The starting design is a 76-residue minibinder that lays its β-sheet against an acyl-CoA thioesterase from Citricoccus nitrophenolicus.

Target sequence: MSAPFEFEMDLRWSDQDAQGHVNNARIVTLAEEARIRFLAFLVSRGEDSGEGGNVVVARQEIDYHAETRYAPSITLLVSVVRIGTKSYTLRQQGIQDGRAVFTVDSIVVRTDGSGSSRALTEDERAVLEAWTLRE

Starting design: MELDPKREFVYDDLEAFLRSEEFQAYEAAIRANGYELVYESRDPRSNVPMTYRNPDGDLYLVLRDGNRIFDVLIRR

This is the structural model for those sequences.
Amino acid sequence: MSAPFEFEMDLRWSDQDAQGHVNNARIVTLAEEARIRFLAFLVSRGEDSGEGGNVVVARQEIDYHAETRYAPSITLLVSVVRIGTKSYTLRQQGIQDGRAVFTVDSIVVRTDGSGSSRALTEDERAVLEAWTLRE
Amino acid sequence: MELDPKREFVYDDLEAFLRSEEFQAYEAAIRANGYELVYESRDPRSNVPMTYRNPDGDLYLVLRDGNRIFDVLIRR
């Protein structure tokens, strides 16, 4: 049992512009909030038995499929969509009315305690595979 | 009155567990450490049924994976 990682997050009335649409800067923040929670979830499972160090986001690609409208909450999804040697791609999506209104693909690079990139361990890879989006 | 970051719960019935005295004591410990509930999901598929926040902006997440409940602290 796995992907997508799913939760709801409140939208604040102040997140919208004068036209009632959630602004693009807030969308980037929503994607970050989803990513942070997913990564914390993986660490708390004990399956991210890292040698220390964090990740860095090397690149993000954002698709705005539709206007994100204000609502009391939005559903956020996170899945792994690619696993490389030292990196992986997380897909963060916002869902309204049963469909994605935005998609953010973030390339995440595993780093060691010095800030240099390092290869994913077998355990780290296995966890990411369990959360890989399947068709 | 300290939080136990390694506490995990395994349950058969999520709704019964969330109403249990065991969970109520756990939540009381969260609140005693300065956290307030800021979101509670009504979606049974949610991997983050509850989010708490303290005045410093730190988040305490109640997480769900299958029939397990556990937590994590995120400093902001």

The binder's fourth and fifth strands cover a target helix bearing Arg37, Ala40, Phe41, Ser44 and Arg45. Its second strand and the following loop meet a target strand running from Phe5 to Glu8. All structures and outcomes here come from computation, with nothing measured at the bench. Each variant is compared with the parent sequence, meaning the best design so far.

## Variant 1: D65A

The binder's Asp65, on the fourth strand, forms a salt bridge with target Arg45 and rests against target Phe41. With alanine here, the variant ranks far worse and is dropped. No reliable binding pose emerges, and the loss of the charge pair probably contributes.

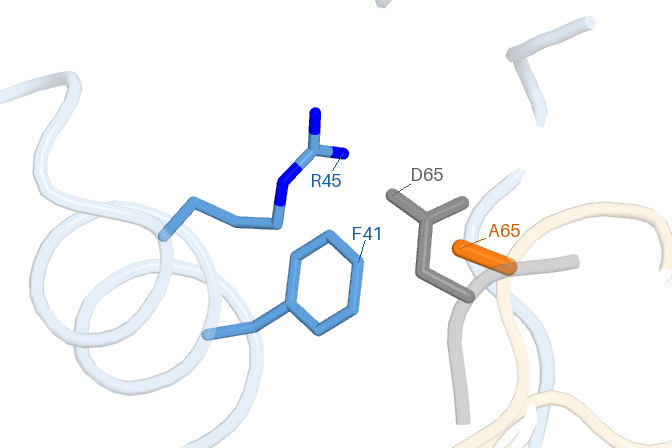
D65A laid onto the parent's pose near target Phe41 and Arg45, with the old side chain gray, the new one orange and target residues blue. The close-ups each come from a single predicted structure, whose polar contacts are dashed; the text counts only contacts that most of the models share.

## Variant 2: Y39N

On the binder's second strand, Tyr39 hydrogen-bonds to target Glu8 and lies against both Glu8 and Asp10. Asparagine ranks far worse, so tyrosine stays. The placement becomes uncertain, perhaps because so short a side chain cannot reach across to the target strand.

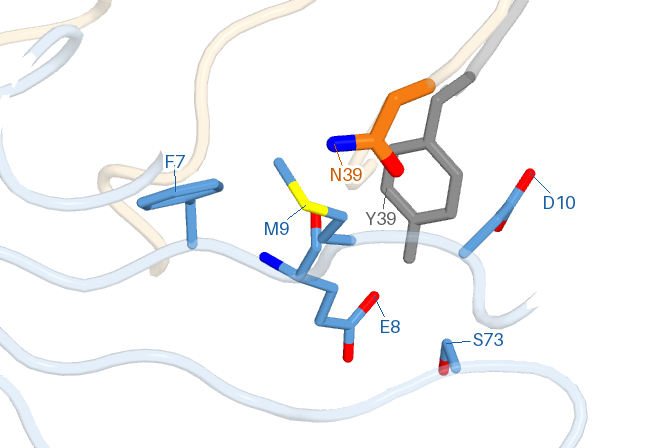
Y39N laid onto the parent's pose beside target Glu8, Met9 and Asp10.

## Variant 3: R45K/D65F

The binder's own Arg45, in a loop, only grazes target Glu6, while its Asp65 pairs with the target's Arg45. The double swap ranks far worse and is discarded. It yields no dependable pose. Phenylalanine cannot form a salt bridge, a plausible cause, although the lysine may also matter.

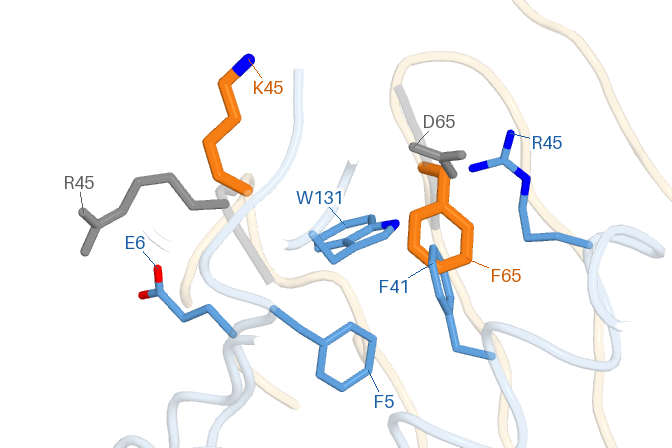
R45K/D65F laid onto the parent's pose near target Glu6, Phe41 and Arg45.

## Variant 4: L63F/D71G

Binder Leu63, on the fourth strand, touches only target Phe41, and Asp71 on the fifth has no lasting contact. This variant ranks better and becomes the parent sequence. Phe63 reaches target Phe5, Arg37, Ala40 and Phe41, while Gly71 stays clear and binder Val72 loses touch with Ala40. The ring likely fills the space between the target's strand and helix, though the two swaps are not tested separately.

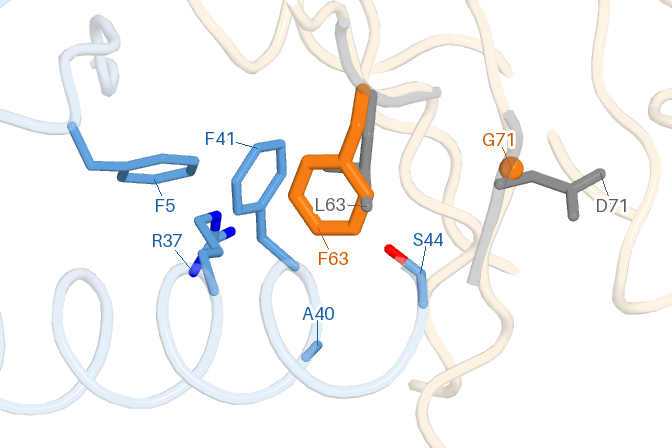
L63F/D71G with target Phe5, Arg37, Ala40 and Phe41.

## Variant 5: V48I

Val48, in a binder loop, nestles against target Phe5 and Phe7. Isoleucine adds just one carbon, yet it ranks far worse and is not kept. The complex can no longer be modelled with confidence, which suggests a snug site with little spare room.

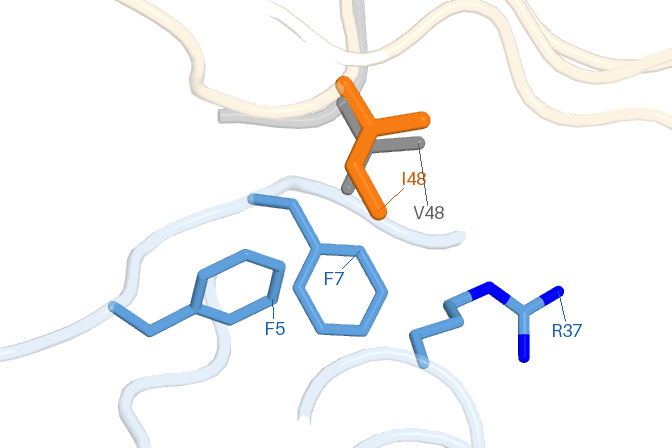
V48I laid onto the parent's pose beside target Phe5 and Phe7.

## Variant 6: D65W

Binder Asp65 now touches target Met1 and Phe41 and still pairs with target Arg45. Tryptophan ranks far worse, leaving the parent unchanged. Again there is no trustworthy pose, so a large nonpolar surface seems a poor substitute for the carboxylate.

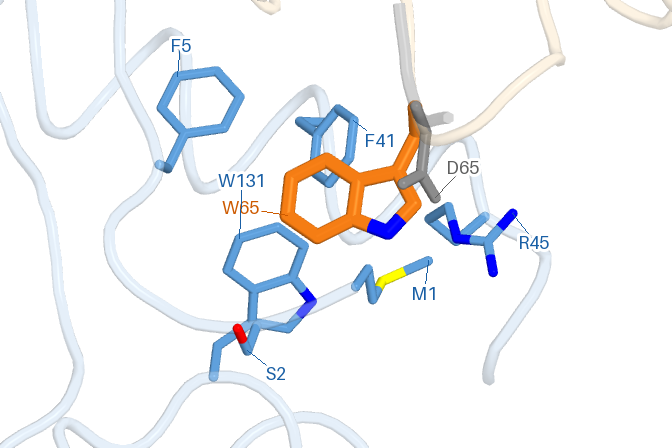
D65W laid onto the parent's pose near target Met1, Phe41, Arg45 and Trp131.

## Variant 7: S41P/F63L/F70H

Binder Ser41 hydrogen-bonds to target Glu8, Phe63 spans the target's strand and helix, and Phe70 covers target Phe41, Ser44 and Arg45. Together the swaps rank far worse and are rejected. No clear pose remains, and any of them could be responsible: proline disrupts strands, leucine fills less space, and histidine is more polar than phenylalanine.

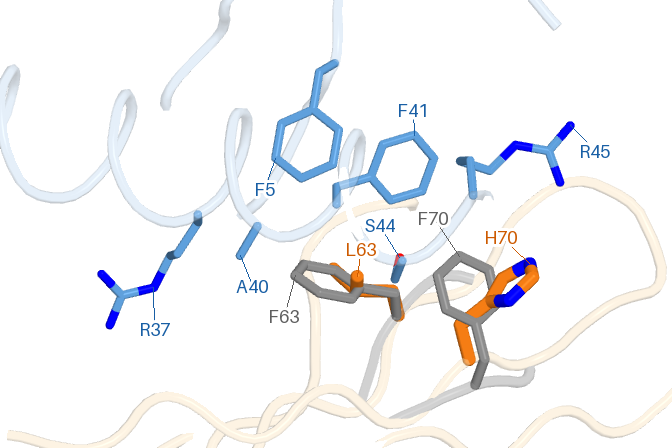
F63L and F70H laid onto the parent's pose near target Phe5, Phe41, Ser44 and Arg45.

## Variant 8: L61F

Leu61, on the binder's fourth strand, leans on target Arg37. Phenylalanine ranks better and is carried forward. It touches both Arg37 and Ala40, and the broader coverage of the helix probably explains the gain. Other contacts adjust too: binder Asp65 reaches target Trp131, Tyr39 shifts its hydrogen bond to the backbone of target Glu8, and Phe70 leaves target Phe41.

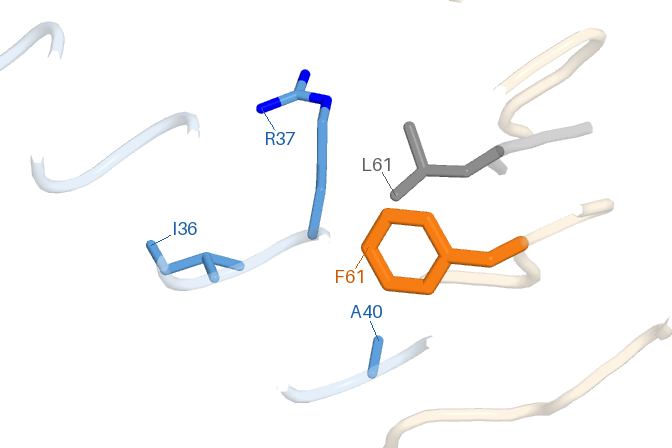
L61F against target Ile36, Arg37 and Ala40.

## Variant 9: T51E

Thr51, on the binder's third strand, has no consistent contact with the target. The glutamate variant ranks far worse, and threonine remains. Glu51 forms a salt bridge with target Arg37 but also sits near the negative Glu33. The pose shifts, and binder Asn47 loses its packing on target Phe5 and its backbone pairing with Glu6. In this setting, the new charge pair appears to cost more than it brings.

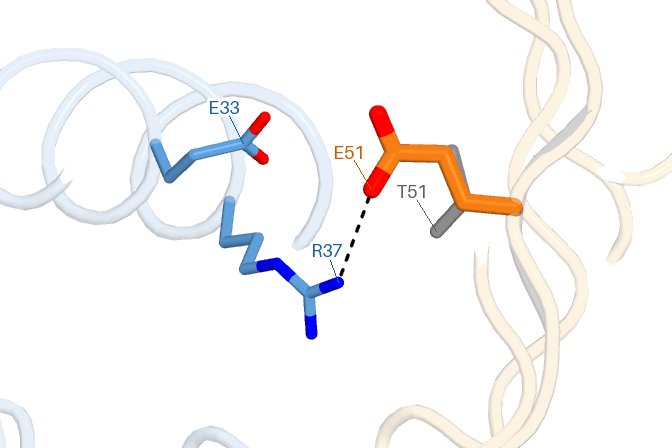
T51E near target Glu33 and Arg37, with the old binder laid onto the new pose.

## Variant 10: D43S

The binder's loop residue Asp43 lies near two like charges, target Glu6 and Glu8. Serine ranks about the same and is not adopted. It only brushes Glu8, while binder Arg45 gains a salt bridge with Glu6. The apparent repulsion may cost little in a loop open to water.

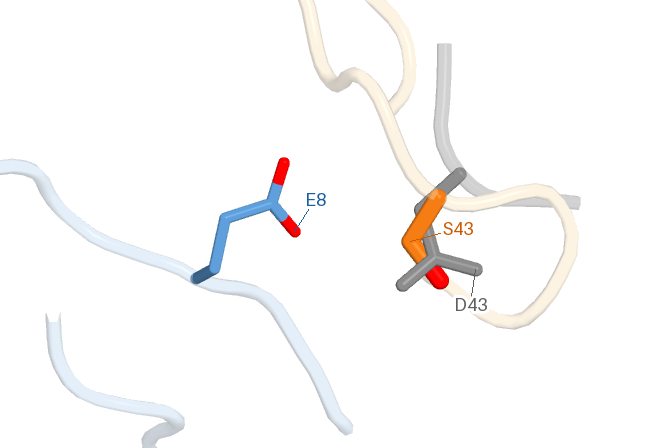
D43S beside target Glu8.

## Variant 11: K6S/D43N/F70Y

Binder Lys6, on the first strand, hydrogen-bonds to the backbone of target Val43 and touches Ser44. Binder Asp43 faces the two target glutamates, and Phe70 rests on target Arg45. The combination ranks worse and is set aside. Asn43 gains hydrogen bonds to target Glu6 and Glu8, and Tyr70 covers more of the helix, but Ser6 hardly reaches the target. Losing the lysine's reach may outweigh those gains, though no swap is isolated.

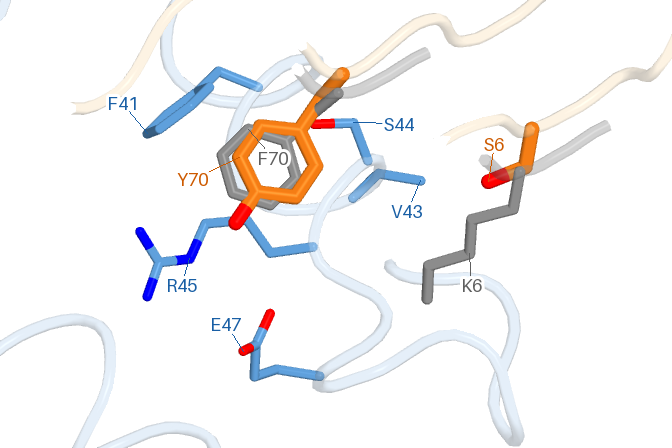
K6S and F70Y near target Phe41, Val43, Ser44 and Arg45.

## Variant 12: R19E

Arg19 sits on the binder's first helix, out of regular contact with the target. Reversing its charge leaves the ranking essentially level, so the parent stands. Glu19 makes no contact either, which likely accounts for the indifference, although binder Arg45 picks up a salt bridge with target Glu6.

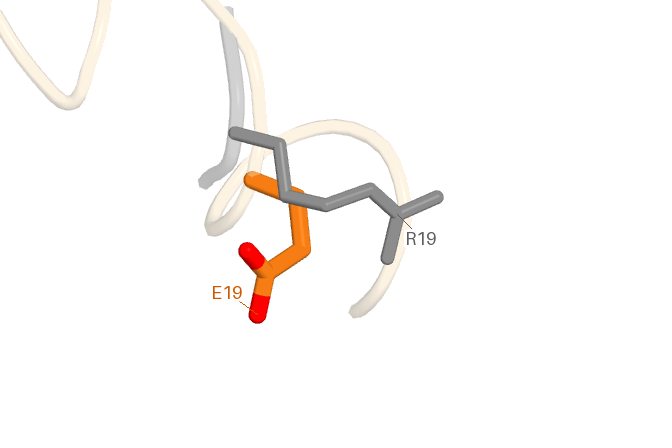
R19E, with no target residue close enough to be drawn.

## Variant 13: P49S/T51E/L59A

Binder Pro49 and Thr51, on the third strand, and Leu59, on the fourth, all lack persistent target contacts. This variant ranks far better and takes over as the parent sequence. Glu51 pairs with target Arg37, now without crowding Glu33, and binder Asn47 keeps its hold. Binder Lys6 adds a hydrogen bond to the backbone of target Gly46.

Neither Ser49 nor Ala59 touches the target. Since T51E alone ranks far worse, one or both may give the sheet the freedom to form the salt bridge without shifting the pose.

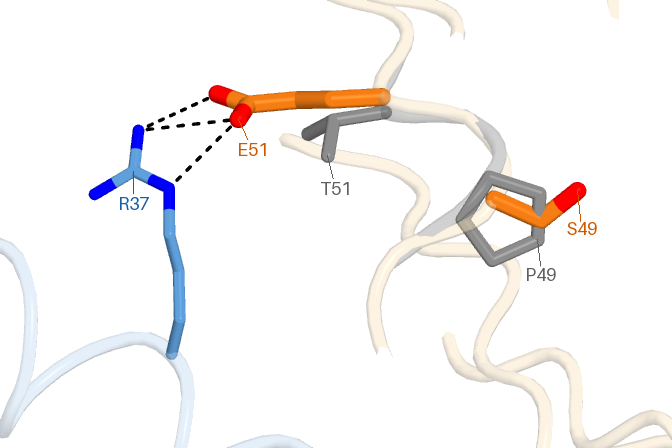
P49S and T51E near target Arg37.

## Variant 14: F63Y

Binder Phe63 sits among target Phe5, Arg37, Ala40 and Phe41. Adding a hydroxyl makes the design rank far worse, and phenylalanine is retained. Tyr63 hydrogen-bonds to target Ser44 and the backbone of Ala40 but loses Phe5 and Arg37. Satisfying the polar group seems to draw the ring out of its nonpolar seat.

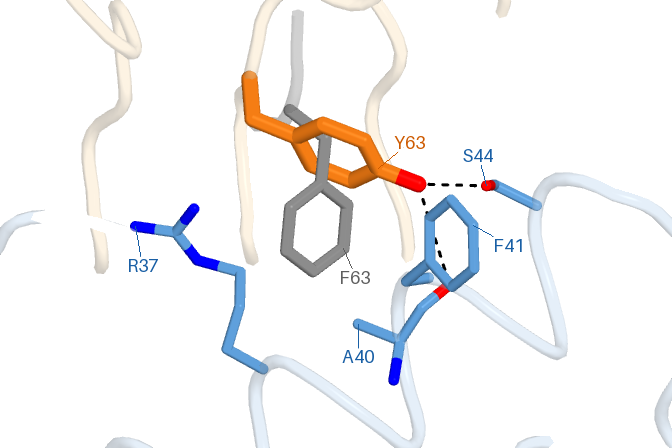
F63Y near target Arg37, Ala40, Phe41 and Ser44, with the old binder laid onto the new pose.

## Variant 15: N47H/F63I/V72Q

Binder Asn47 touches target Phe5 and pairs with the backbone of Glu6, Phe63 bridges strand and helix, and Val72 meets target Ser44. The trio ranks far worse and goes no further. His47 keeps the backbone pairing and reaches target Trp131, Gln72 bonds to the Ser44 backbone, and Ile63 loses target Arg37. Removing the ring at 63 is a plausible cause, but the contacts, which mostly grow, do not explain so large a drop.

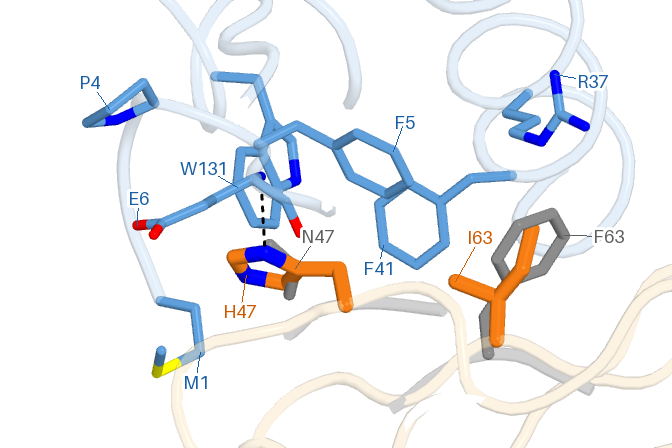
N47H and F63I among target Phe5, Glu6, Arg37, Phe41 and Trp131.

## Variant 16: Y39R

Binder Tyr39 lies against target Glu8 and hydrogen-bonds to its backbone. With arginine the ranking barely moves, so tyrosine stays. Arg39 reaches target Met9 and comes near the like-charged Arg37, while binder Lys6 loses its hydrogen bonds to the target backbone. Length may matter more here than a ring, although asparagine was tested in an earlier parent.

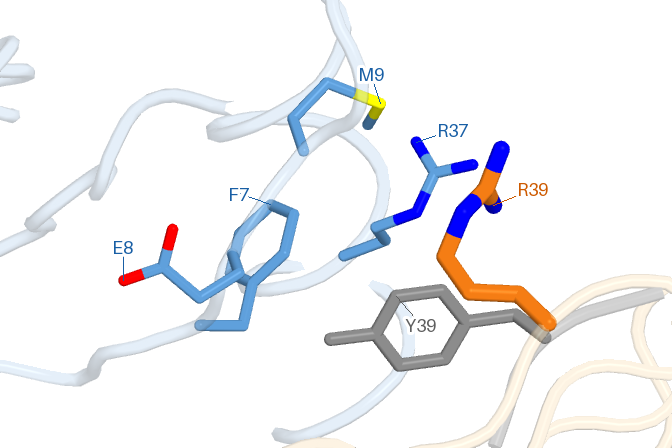
Y39R near target Glu8, Met9 and Arg37.

## Variant 17: E51G

Binder Glu51 holds the salt bridge to target Arg37. Glycine ranks worse and is not carried forward. It makes no contact, and new packing by binder Tyr39 and Phe63 does not compensate. This single swap supports a real contribution from the glutamate in this parent, though glycine may also loosen the strand.

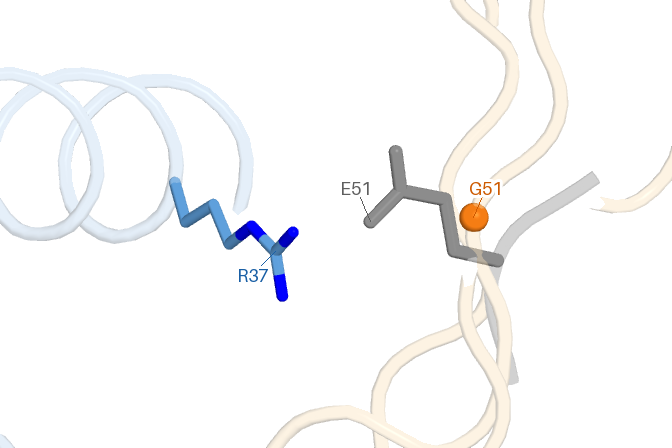
E51G beside target Arg37.

## Variant 18: D65G/F70Y

Binder Asp65 touches target Phe41 and Trp131 and pairs with target Arg45, on which Phe70 also rests. The pair of swaps ranks worse, so the parent is kept. Gly65 only skims target Met1, while Tyr70 meets Met1 and Phe41 and hydrogen-bonds to Arg45. That bond may partly replace the salt bridge, which could explain why a pose survives here, unlike with the other swaps at 65.

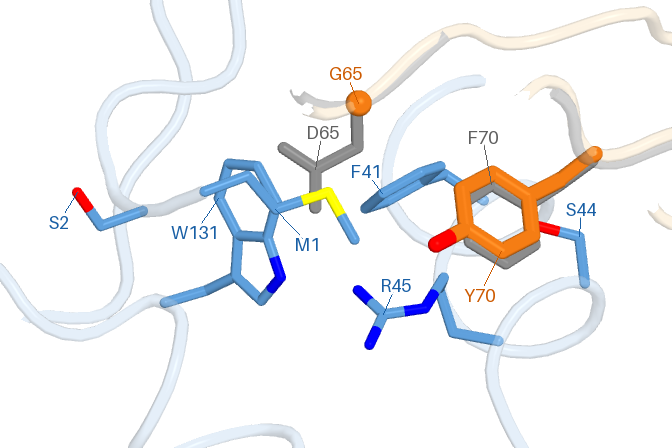
D65G/F70Y near target Met1, Phe41, Arg45 and Trp131.

## What this target wants

The best design is variant 13, which carries P49S/T51E/L59A/L61F/L63F/D71G. It ranks far better than the start, and its interface is predicted with confidence.

Final design: MELDPKREFVYDDLEAFLRSEEFQAYEAAIRANGYELVYESRDPRSNVSMEYRNPDGDAYFVFRDGNRIFGVLIRR

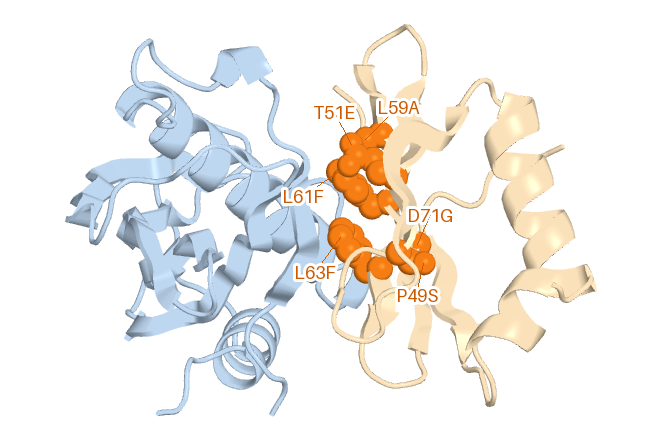
The final complex, with the target pale blue, the binder pale orange and side chains that differ from the start as orange spheres.

The predictions favor a nonpolar center, with phenylalanines at binder positions 61 and 63 covering target Arg37, Ala40 and Phe41, and Phe63 also reaching Phe5. Beside them, they favor the compact Val48 against target Phe5 and Phe7, next to the backbone pairing of binder Asn47 with target Glu6.

Around that center, they favor acidic partners for the target's arginines: Asp65 for Arg45 and Glu51 for Arg37, the latter only in the company of Ser49 and Ala59. Long side chains appear to suit the edges, with tyrosine or arginine at binder position 39 and, less certainly, lysine at 6, which pairs with target Asp48 in the final model. Binder positions 19 and 43 tolerate the single swaps tried.

The changes to avoid are a hydroxyl on the ring at 63, extra bulk at 48, a short side chain at 39 and loss of the acid at 65. Added hydrogen bonds or salt bridges are not expected to strengthen binding when they displace the packing and backbone pairing already in place.